The target is the putative HNH nuclease YajD.

Target sequence: MPTINKPKRKKPKTNNQYDSERRRIYNSERWRSLRLRKFAANPLCEVCEEKGLTVPAEDIHHIKSFMGTDDRVTRNQLAYDMENLMSLCKRCHQIEHNKL

Starting nanobody, numbered sequentially rather than by an antibody scheme: QVQLQESGGGLVQAGGSLRLSCAASGNPFGDEFLGWYRQAPGKERELVAGIIWNGYLLYADSVKGRFTISRDNAKNTVYLQMNSLKPEDTAVYYCAVFKERDGSGASIDAYWGQGTQVTVSS

The predicted pose of the binder on its target:
């Protein structure tokens, strides 16, 4: 899940390149459309489904982080790859986040 | 907050037709997605048809040309017209509405109906 709750400074000292690149991707129309298509395709938590449980997904998780590269072409490939996404409930999303 | 009630399911002969309706109560505006899913015994729930926020229609390949999704905003109702039904269309059909939680794109709230059974006999 992207975080948008970062504190904002009163001046324009928000030029953290890491945060700016994340925000560019998550605010893009390409991401918005892809996230919705992934959610529509897999509306239940995929981890819970493998365990035989029916639990709604709440978040779309990138399996391989797109922020692990400085190359923008590779970053975009990872960010916008349907095969690099999982639909997860909040609990499973937190568990996957903690493994990174 | 949003409650969804499906209707129109039942038993029908192969080749027949059914029209499913999904009535929404609460505030349906701001929807990212409106659609129909189905789940047969022993199978995962799958998308059947949907309308996304920009008006594009989604259909599973297995239903293209046979099923039509539509909506009536005045009645807060979404429909699935199912023609040329086959035994493999037998499933519980669920209406779903996805809403963006806070406009940021970070989280989606999904609302589901209780489901309506469709059984297609040969």

All structures and binding outcomes here are computed, and none has been measured.

The first candidate makes the edits Glu32Tyr in CDR1 and Ile108Tyr in CDR3. The starting nanobody, our initial working design, cannot be placed reliably on the target, so neither residue has known partners. Once assessed, the candidate is predicted to underperform it. Its placement is also uncertain, leaving no contacts to explain why.

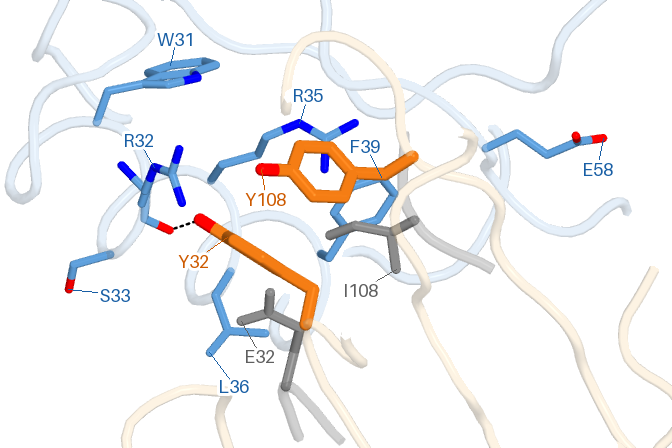
Ile108Tyr and Glu32Tyr near target Arg32, Arg35, Leu36 and Phe39, with old side chains gray, new ones orange and target residues blue. These views use one predicted model apiece and draw its polar contacts as dashes; some don't hold up in repeat predictions, and the text doesn't count them.

Phe98Met and Arg101Leu change CDR3, again at residues without known partners. The modelled interaction loses strength against the working design. An aromatic ring and a positive charge are gone, but with the binding mode still unsettled, we cannot tell which matters.

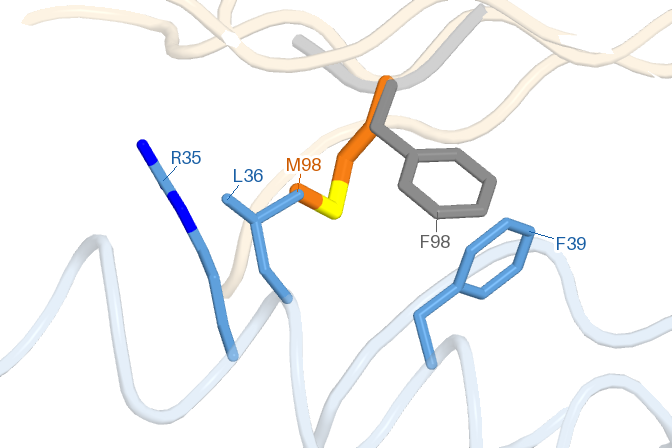
Phe98Met near target Arg35, Leu36 and Phe39, with the old binder laid onto the new pose.

Tyr56Asp in CDR2 comes with Gly105Tyr in CDR3, and neither old residue has an assignable contact. The prediction flags a possible affinity gain, and this becomes the working design. A defined pose emerges: Asp56 forms a salt bridge with target Arg37, while Tyr105 makes backbone hydrogen bonds with target Trp31 and Arg35. An acid plausibly suits this arginine-rich helical surface, though the credit belongs to the pair.

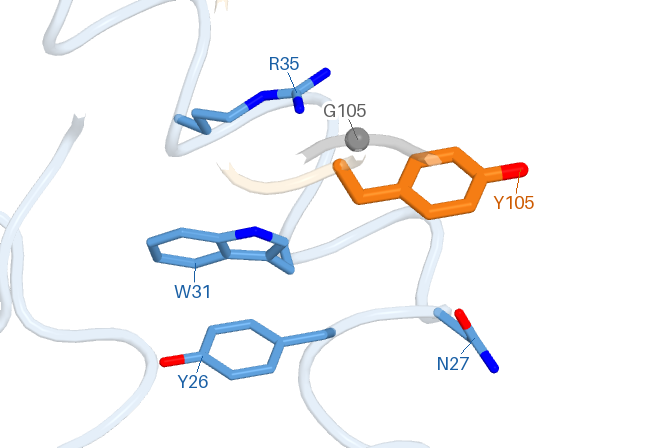
Gly105Tyr near target Tyr26, Trp31 and Arg35.

Glu32Asp shortens a CDR1 acid that forms salt bridges with target Arg32 and Arg35 and rests against target Leu36. The predicted effect on binding is positive, and the edit is carried forward. Asp32 keeps the leucine contact but loses the salt bridges, so the contacts do not explain the gain. Notice that a salt bridge is not automatically worth keeping.

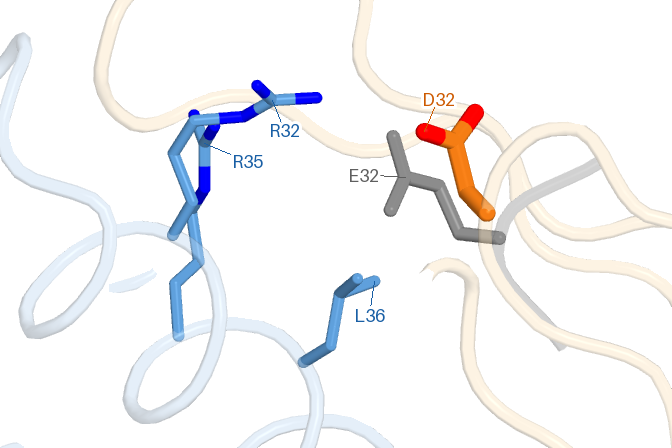
Glu32Asp near target Arg32, Arg35 and Leu36.

Phe98Trp and Ala106Met enlarge two CDR3 residues. Phe98 lies against target Phe39 and Ala40, and Ala106 hydrogen-bonds, backbone to backbone, with target Ile60. The substitutions reduce predicted affinity. Trp98 additionally reaches target Leu36 and Pro43, and Met106 adds target Tyr26 and His93. However, binder Asp56 and Arg101 lose their salt bridges to target Arg37 and Glu58, and binder Phe33 leaves target Ala40. The added bulk may gain local contact by unseating the rest of the interface.

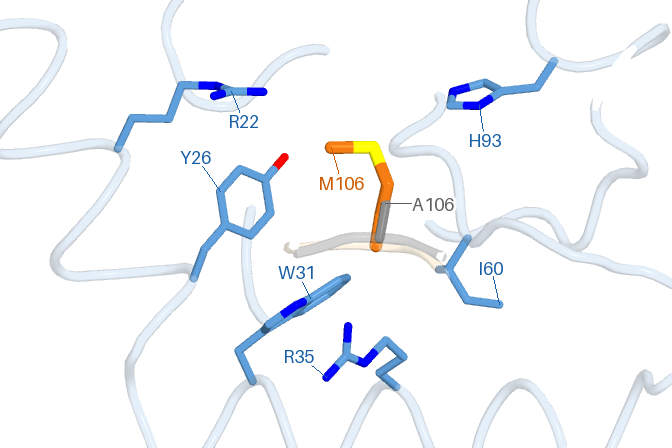
Ala106Met near target Tyr26, Ile60 and His93.

Ser104Tyr and Tyr105Leu move an aromatic ring one place along CDR3. Ser104 only grazes target Arg35, while Tyr105 rests on target Tyr26 and makes its backbone hydrogen bonds. This binder is expected to underperform the working design. Tyr104 takes over the Tyr26 contact, but Leu105 merely brushes the target, without the hydrogen bonds. Relocating the ring apparently does not make up for that anchoring.

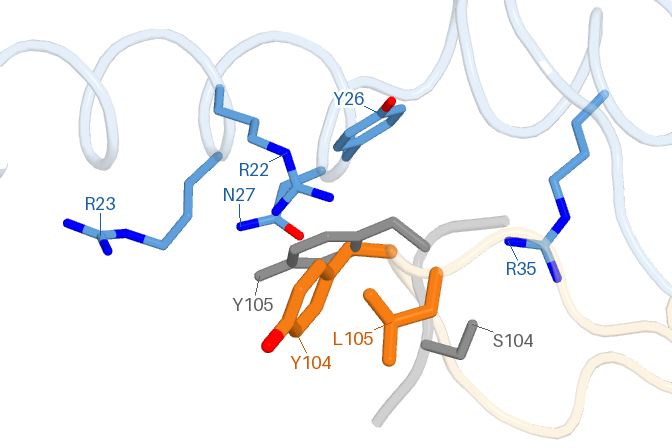
Tyr105Leu and Ser104Tyr near target Arg22, Tyr26 and Arg35.

Asp56Leu and Ser107Asn alter two polar sites. Asp56 pairs with target Arg37, and Ser107, in CDR3, hydrogen-bonds to target Asp59 and Lys90. The computed interaction loses a great deal of strength. Leu56 touches Arg37 but cannot pair with its charge, and Asn107 makes only faint contact. The binder also loses the Arg101 salt bridge and the backbone bonds to target Trp31 and Ile60. Disturbing CDR2 and CDR3 together probably accounts for the large drop.

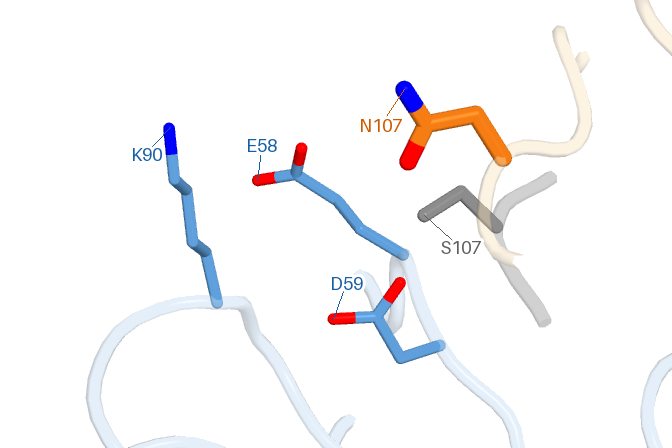
Ser107Asn near target Glu58, Asp59 and Lys90.

Phe98Leu and Ser107Gly trim the residue lying on target Phe39 and Ala40 and the one bonded to target Asp59 and Lys90. The model flags a possible affinity loss. Leu98 keeps its neighbors and adds target Leu36, but glycine has no hydroxyl to make the serine's bonds, and binder Ala110 leaves target Phe39. The missing hydroxyl is a reasonable suspect, although this pair does not isolate it.

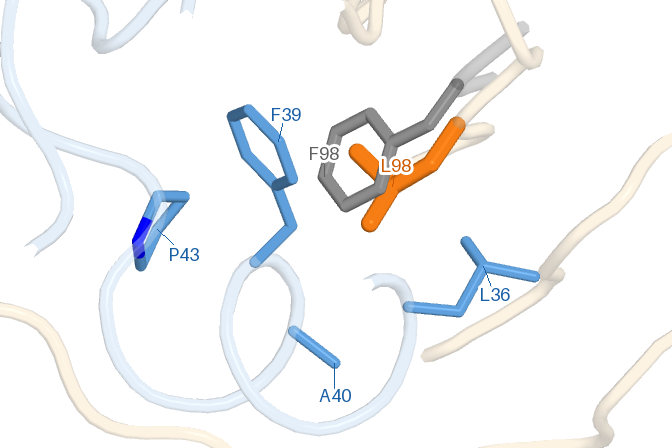
Phe98Leu near target Leu36, Phe39, Ala40 and Pro43.

Leu58Tyr in CDR2 is combined with Tyr105Leu. Binder Leu58 just skims target Arg37 and Ala40, whereas Tyr105 engages target Tyr26, Trp31 and Arg35. The predicted effect on binding is strongly negative. The nanobody can no longer be placed with confidence, so there are no dependable contacts from which to infer a cause.

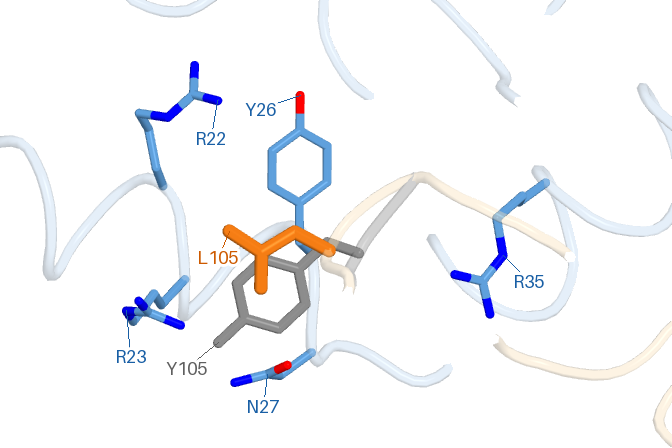
Tyr105Leu near target Arg22, Tyr26 and Arg35.

Leu58Asp and Tyr105Ile revisit those two binder residues, with the same starting contacts. These substitutions sharply reduce predicted affinity. Asp58 finds no lasting partner, and Ile105 keeps the backbone bond to target Arg35 but loses Trp31 and Tyr26. The weaker hold at 105 may contribute, and an acid near target Arg37 evidently has no guarantee of pairing with it.

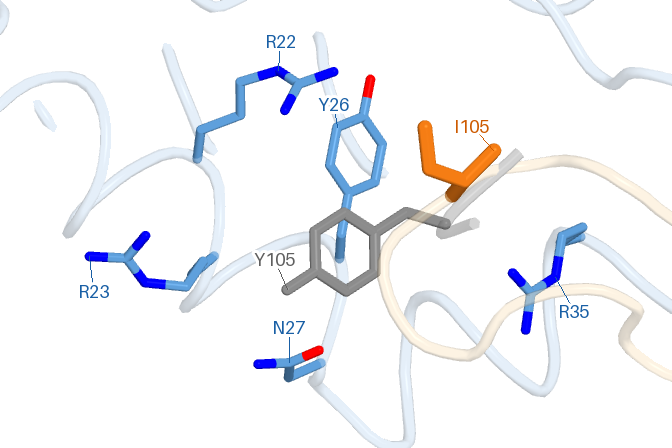
Tyr105Ile near target Arg22, Tyr26 and Arg35.

Ile52Met changes a CDR2 residue resting against target Arg37, and Tyr105Leu again replaces the ring beside target Tyr26. The assessment predicts that this binder underperforms the working design. Met52 adds target Leu36, but Leu105 retains only the bond to target Arg35. Binder Asp32 leaves target Leu36, and binder Phe98 trades target Ala40 for Pro43. Either that shift or the lost contacts at 105 could be responsible.

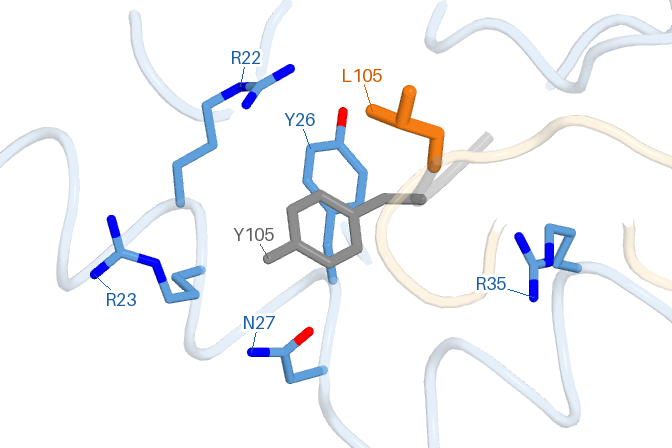
Tyr105Leu beside target Tyr26, Asn27 and Arg35.

Ile52Val, on its own, removes one carbon from the side chain touching target Arg37. The interaction is predicted to lose strength. Val52 only grazes target Leu36, the binder's Asp56 salt bridge disappears, and binder Trp53 leaves target Glu29. Isoleucine probably helps seat CDR2 against the helix, so a small edit reaches beyond its own position.

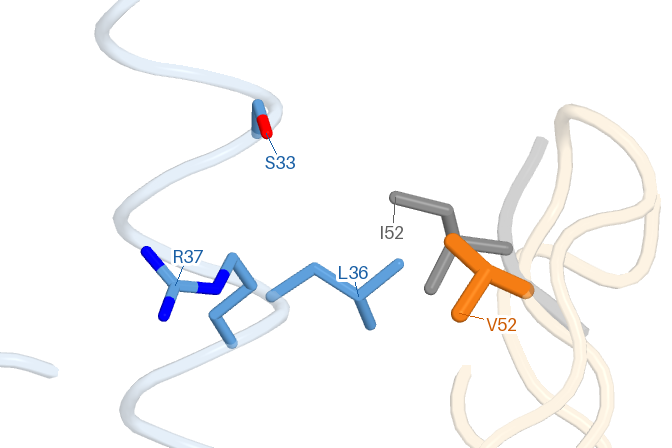
Ile52Val near target Ser33, Leu36 and Arg37.

Ser104Ile replaces a small CDR3 residue that has only glancing contact with target Arg35. The prediction flags a possible large affinity loss. Ile104 makes no consistent contact, and its neighbor Tyr105 loses target Tyr26, Trp31 and Arg35, although binder Ala106 picks up a backbone bond to Arg35. A bulky, branched side chain likely distorts this turn. A residue can matter for loop shape while hardly meeting the target.

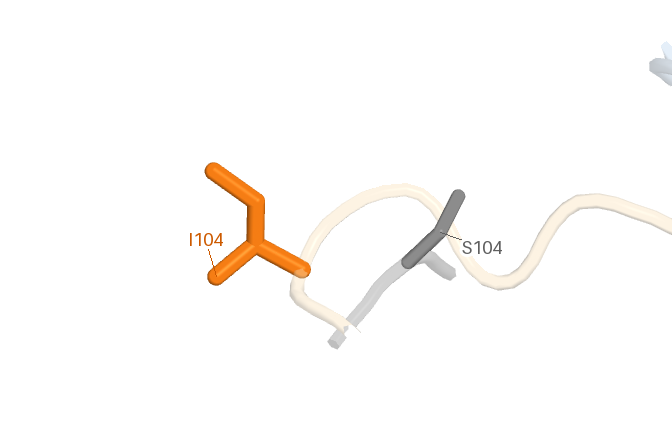
Ser104Ile, with no target residue close enough to be drawn.

Arg101Ile removes a CDR3 charge that pairs with target Glu58 but also sits near the like charge of target Lys90. The computed effect on binding is negative. Ile101 has no stable partner, and new contacts from binder Glu100 and Ser104 do not make up the difference. The arginine's attraction seems to outweigh its repulsion.

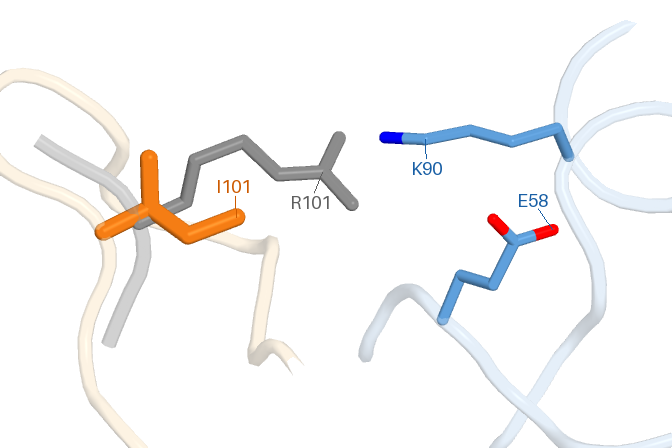
Arg101Ile near target Glu58 and Lys90.

Ser107Asn now appears alone, replacing the hydroxyl bonded to target Asp59 and Lys90. The substitution reduces predicted affinity. Asn107 only brushes the target, and the backbone bonds from binder Tyr105 to target Trp31 and binder Ala106 to target Ile60 vanish. Serine's short reach probably lets it bond while the loop lies close. The drop was larger with Asp56Leu included, which suggests that edit carried its own cost.

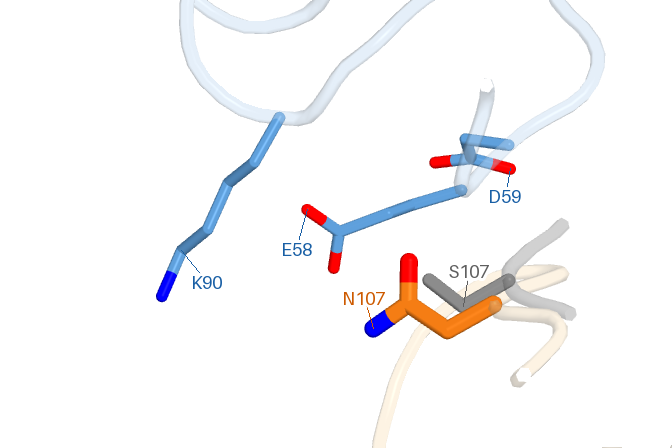
Ser107Asn alone, near target Glu58, Asp59 and Lys90.

Tyr105Pro and Ala106Asp change the stretch that touches target Tyr26 and makes backbone bonds with target Trp31, Arg35 and Ile60. This binder is predicted to outperform the working design and replaces it. Pro105 preserves the tyrosine's contacts, so those do not require an aromatic ring. Asp106 keeps the Ile60 bond, hydrogen-bonds to target Tyr26 and touches target His93. Binder Ile108 gains target Leu36, although the Arg101 salt bridge is lost. Proline may hold the turn in shape while aspartate adds a polar contact, but their shares cannot be separated.

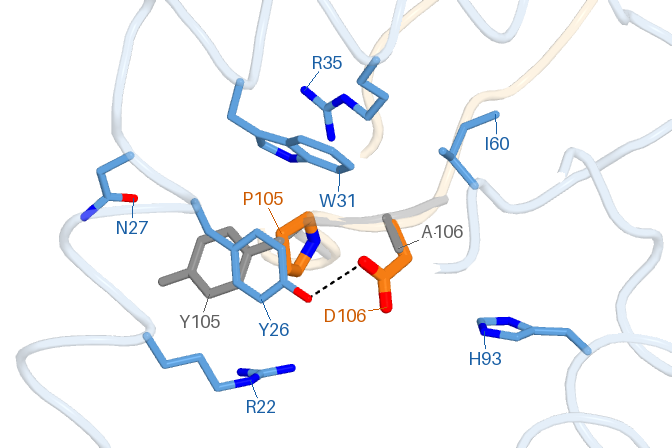
Tyr105Pro and Ala106Asp near target Tyr26, Trp31, Arg35, Ile60 and His93.

Pro105Leu and Asp106His replace both new residues, which between them engage target Tyr26, Trp31, Arg35, Ile60 and His93. The modelled interaction loses strength against the working design. Yet Leu105 keeps the proline's contacts, His106 lies against target Tyr26, Asp59 and His93 with the Ile60 bond intact, and the Arg101 salt bridge returns. The hydrogen bond to Tyr26 is gone, but contacts explain little here. Losing proline's rigidity may contribute.

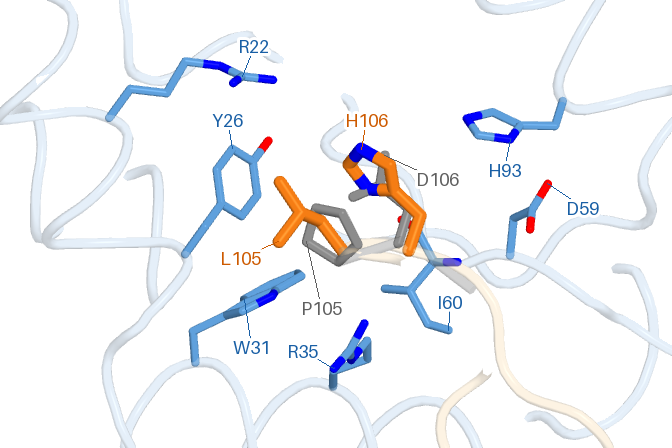
Asp106His and Pro105Leu near target Tyr26, Arg35, Asp59 and His93.

Asp106Tyr changes the residue bonded to target Tyr26 and Ile60 and touching His93. With it comes Ile108Leu, at a residue that rests on target Arg35, Leu36 and Phe39 and pairs its backbone with target Glu58. The model flags a possible affinity gain, and both edits are kept. Tyr106 lies against target Asp59 and His93 and retains the Ile60 bond, Leu108 keeps the same partners, and the Arg101 salt bridge re-forms. The hydrogen bond to Tyr26 is therefore dispensable. The larger ring or the leucine's different branching may improve the fit.

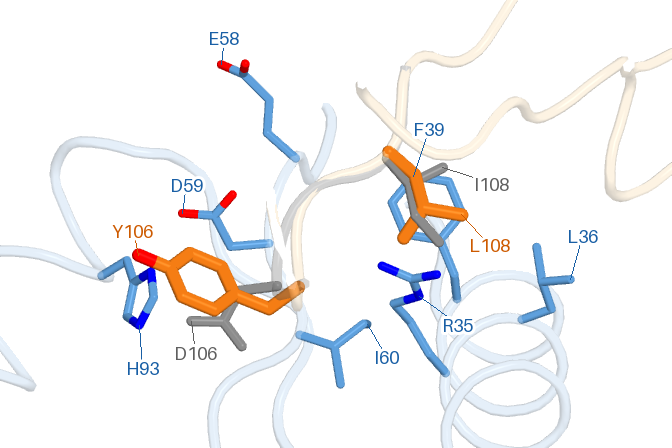
Asp106Tyr and Ile108Leu near target Leu36, Phe39, Glu58, Asp59 and His93.

Gly30Asn changes a CDR1 residue with no regular partner, and Glu100Pro removes a CDR3 acid that forms salt bridges with target Arg32 and Arg35. The predicted effect on binding is positive, and the pair is carried forward. Asn30 remains unengaged, while Pro100 rests against Arg35. Binder Asp31 takes over the salt bridge to Arg32, and binder Phe33 gains target Leu36 as Asp32 leaves it. Proline may stiffen CDR3 while CDR1 supplies the charge, though neither edit is isolated.

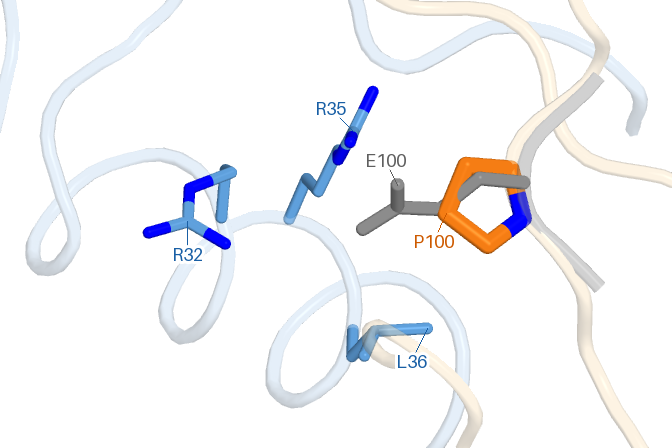
Glu100Pro near target Arg32, Arg35 and Leu36.

That candidate is the best overall, with a confidently modelled interface and far better predicted binding than the start. It carries Gly30Asn, Glu32Asp, Tyr56Asp, Glu100Pro, Gly105Pro, Ala106Tyr and Ile108Leu.

Final sequence: QVQLQESGGGLVQAGGSLRLSCAASGNPFNDDFLGWYRQAPGKERELVAGIIWNGDLLYADSVKGRFTISRDNAKNTVYLQMNSLKPEDTAVYYCAVFKPRDGSPYSLDAYWGQGTQVTVSS

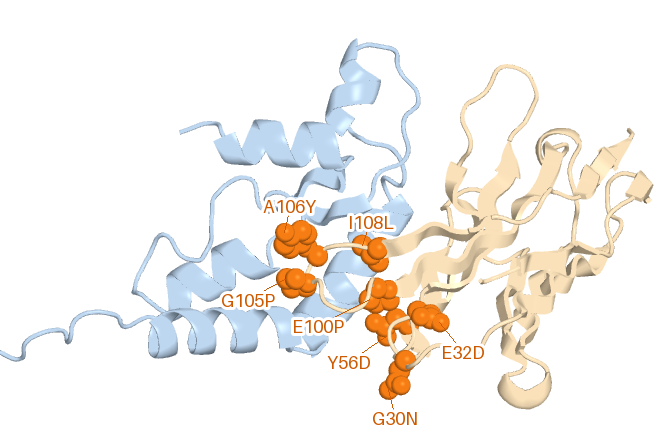
The final complex, with the target pale blue, the binder pale orange and side chains that differ from the start as orange spheres.

Against this target, the predictions favor a CDR3 that lies along the strand from Glu58 to Ile60, making backbone bonds through binder positions 106 and 108. They favor serine at 107 for target Asp59 and Lys90, and arginine at 101 for target Glu58. The preferred loop also has a small residue at 104, prolines at 100 and 105, and tyrosine at 106 beside target His93, though the prolines and tyrosine are supported only by paired edits.

On the helical surface, the predictions favor hydrophobic cover for target Leu36, Phe39 and Ala40, supplied by binder Phe33, Phe98, Leu108 and Ala110, with framework Tyr37 bonding to the Ala40 backbone. Binder Ile52 and Trp53 rest on the same helical stretch, and acids at binder positions 31 and 56 meet target Arg32 and Arg37. At binder position 32, aspartate is preferred to glutamate.

The predictions disfavor isoleucine at 101 or 104, valine at 52 and asparagine at 107. Every candidate that replaces Phe98 or Leu58, or puts leucine or isoleucine at 105, also fares worse, though always with a second edit. Above all, avoid buying extra local contact at the expense of the backbone bonds and the seating of the loops.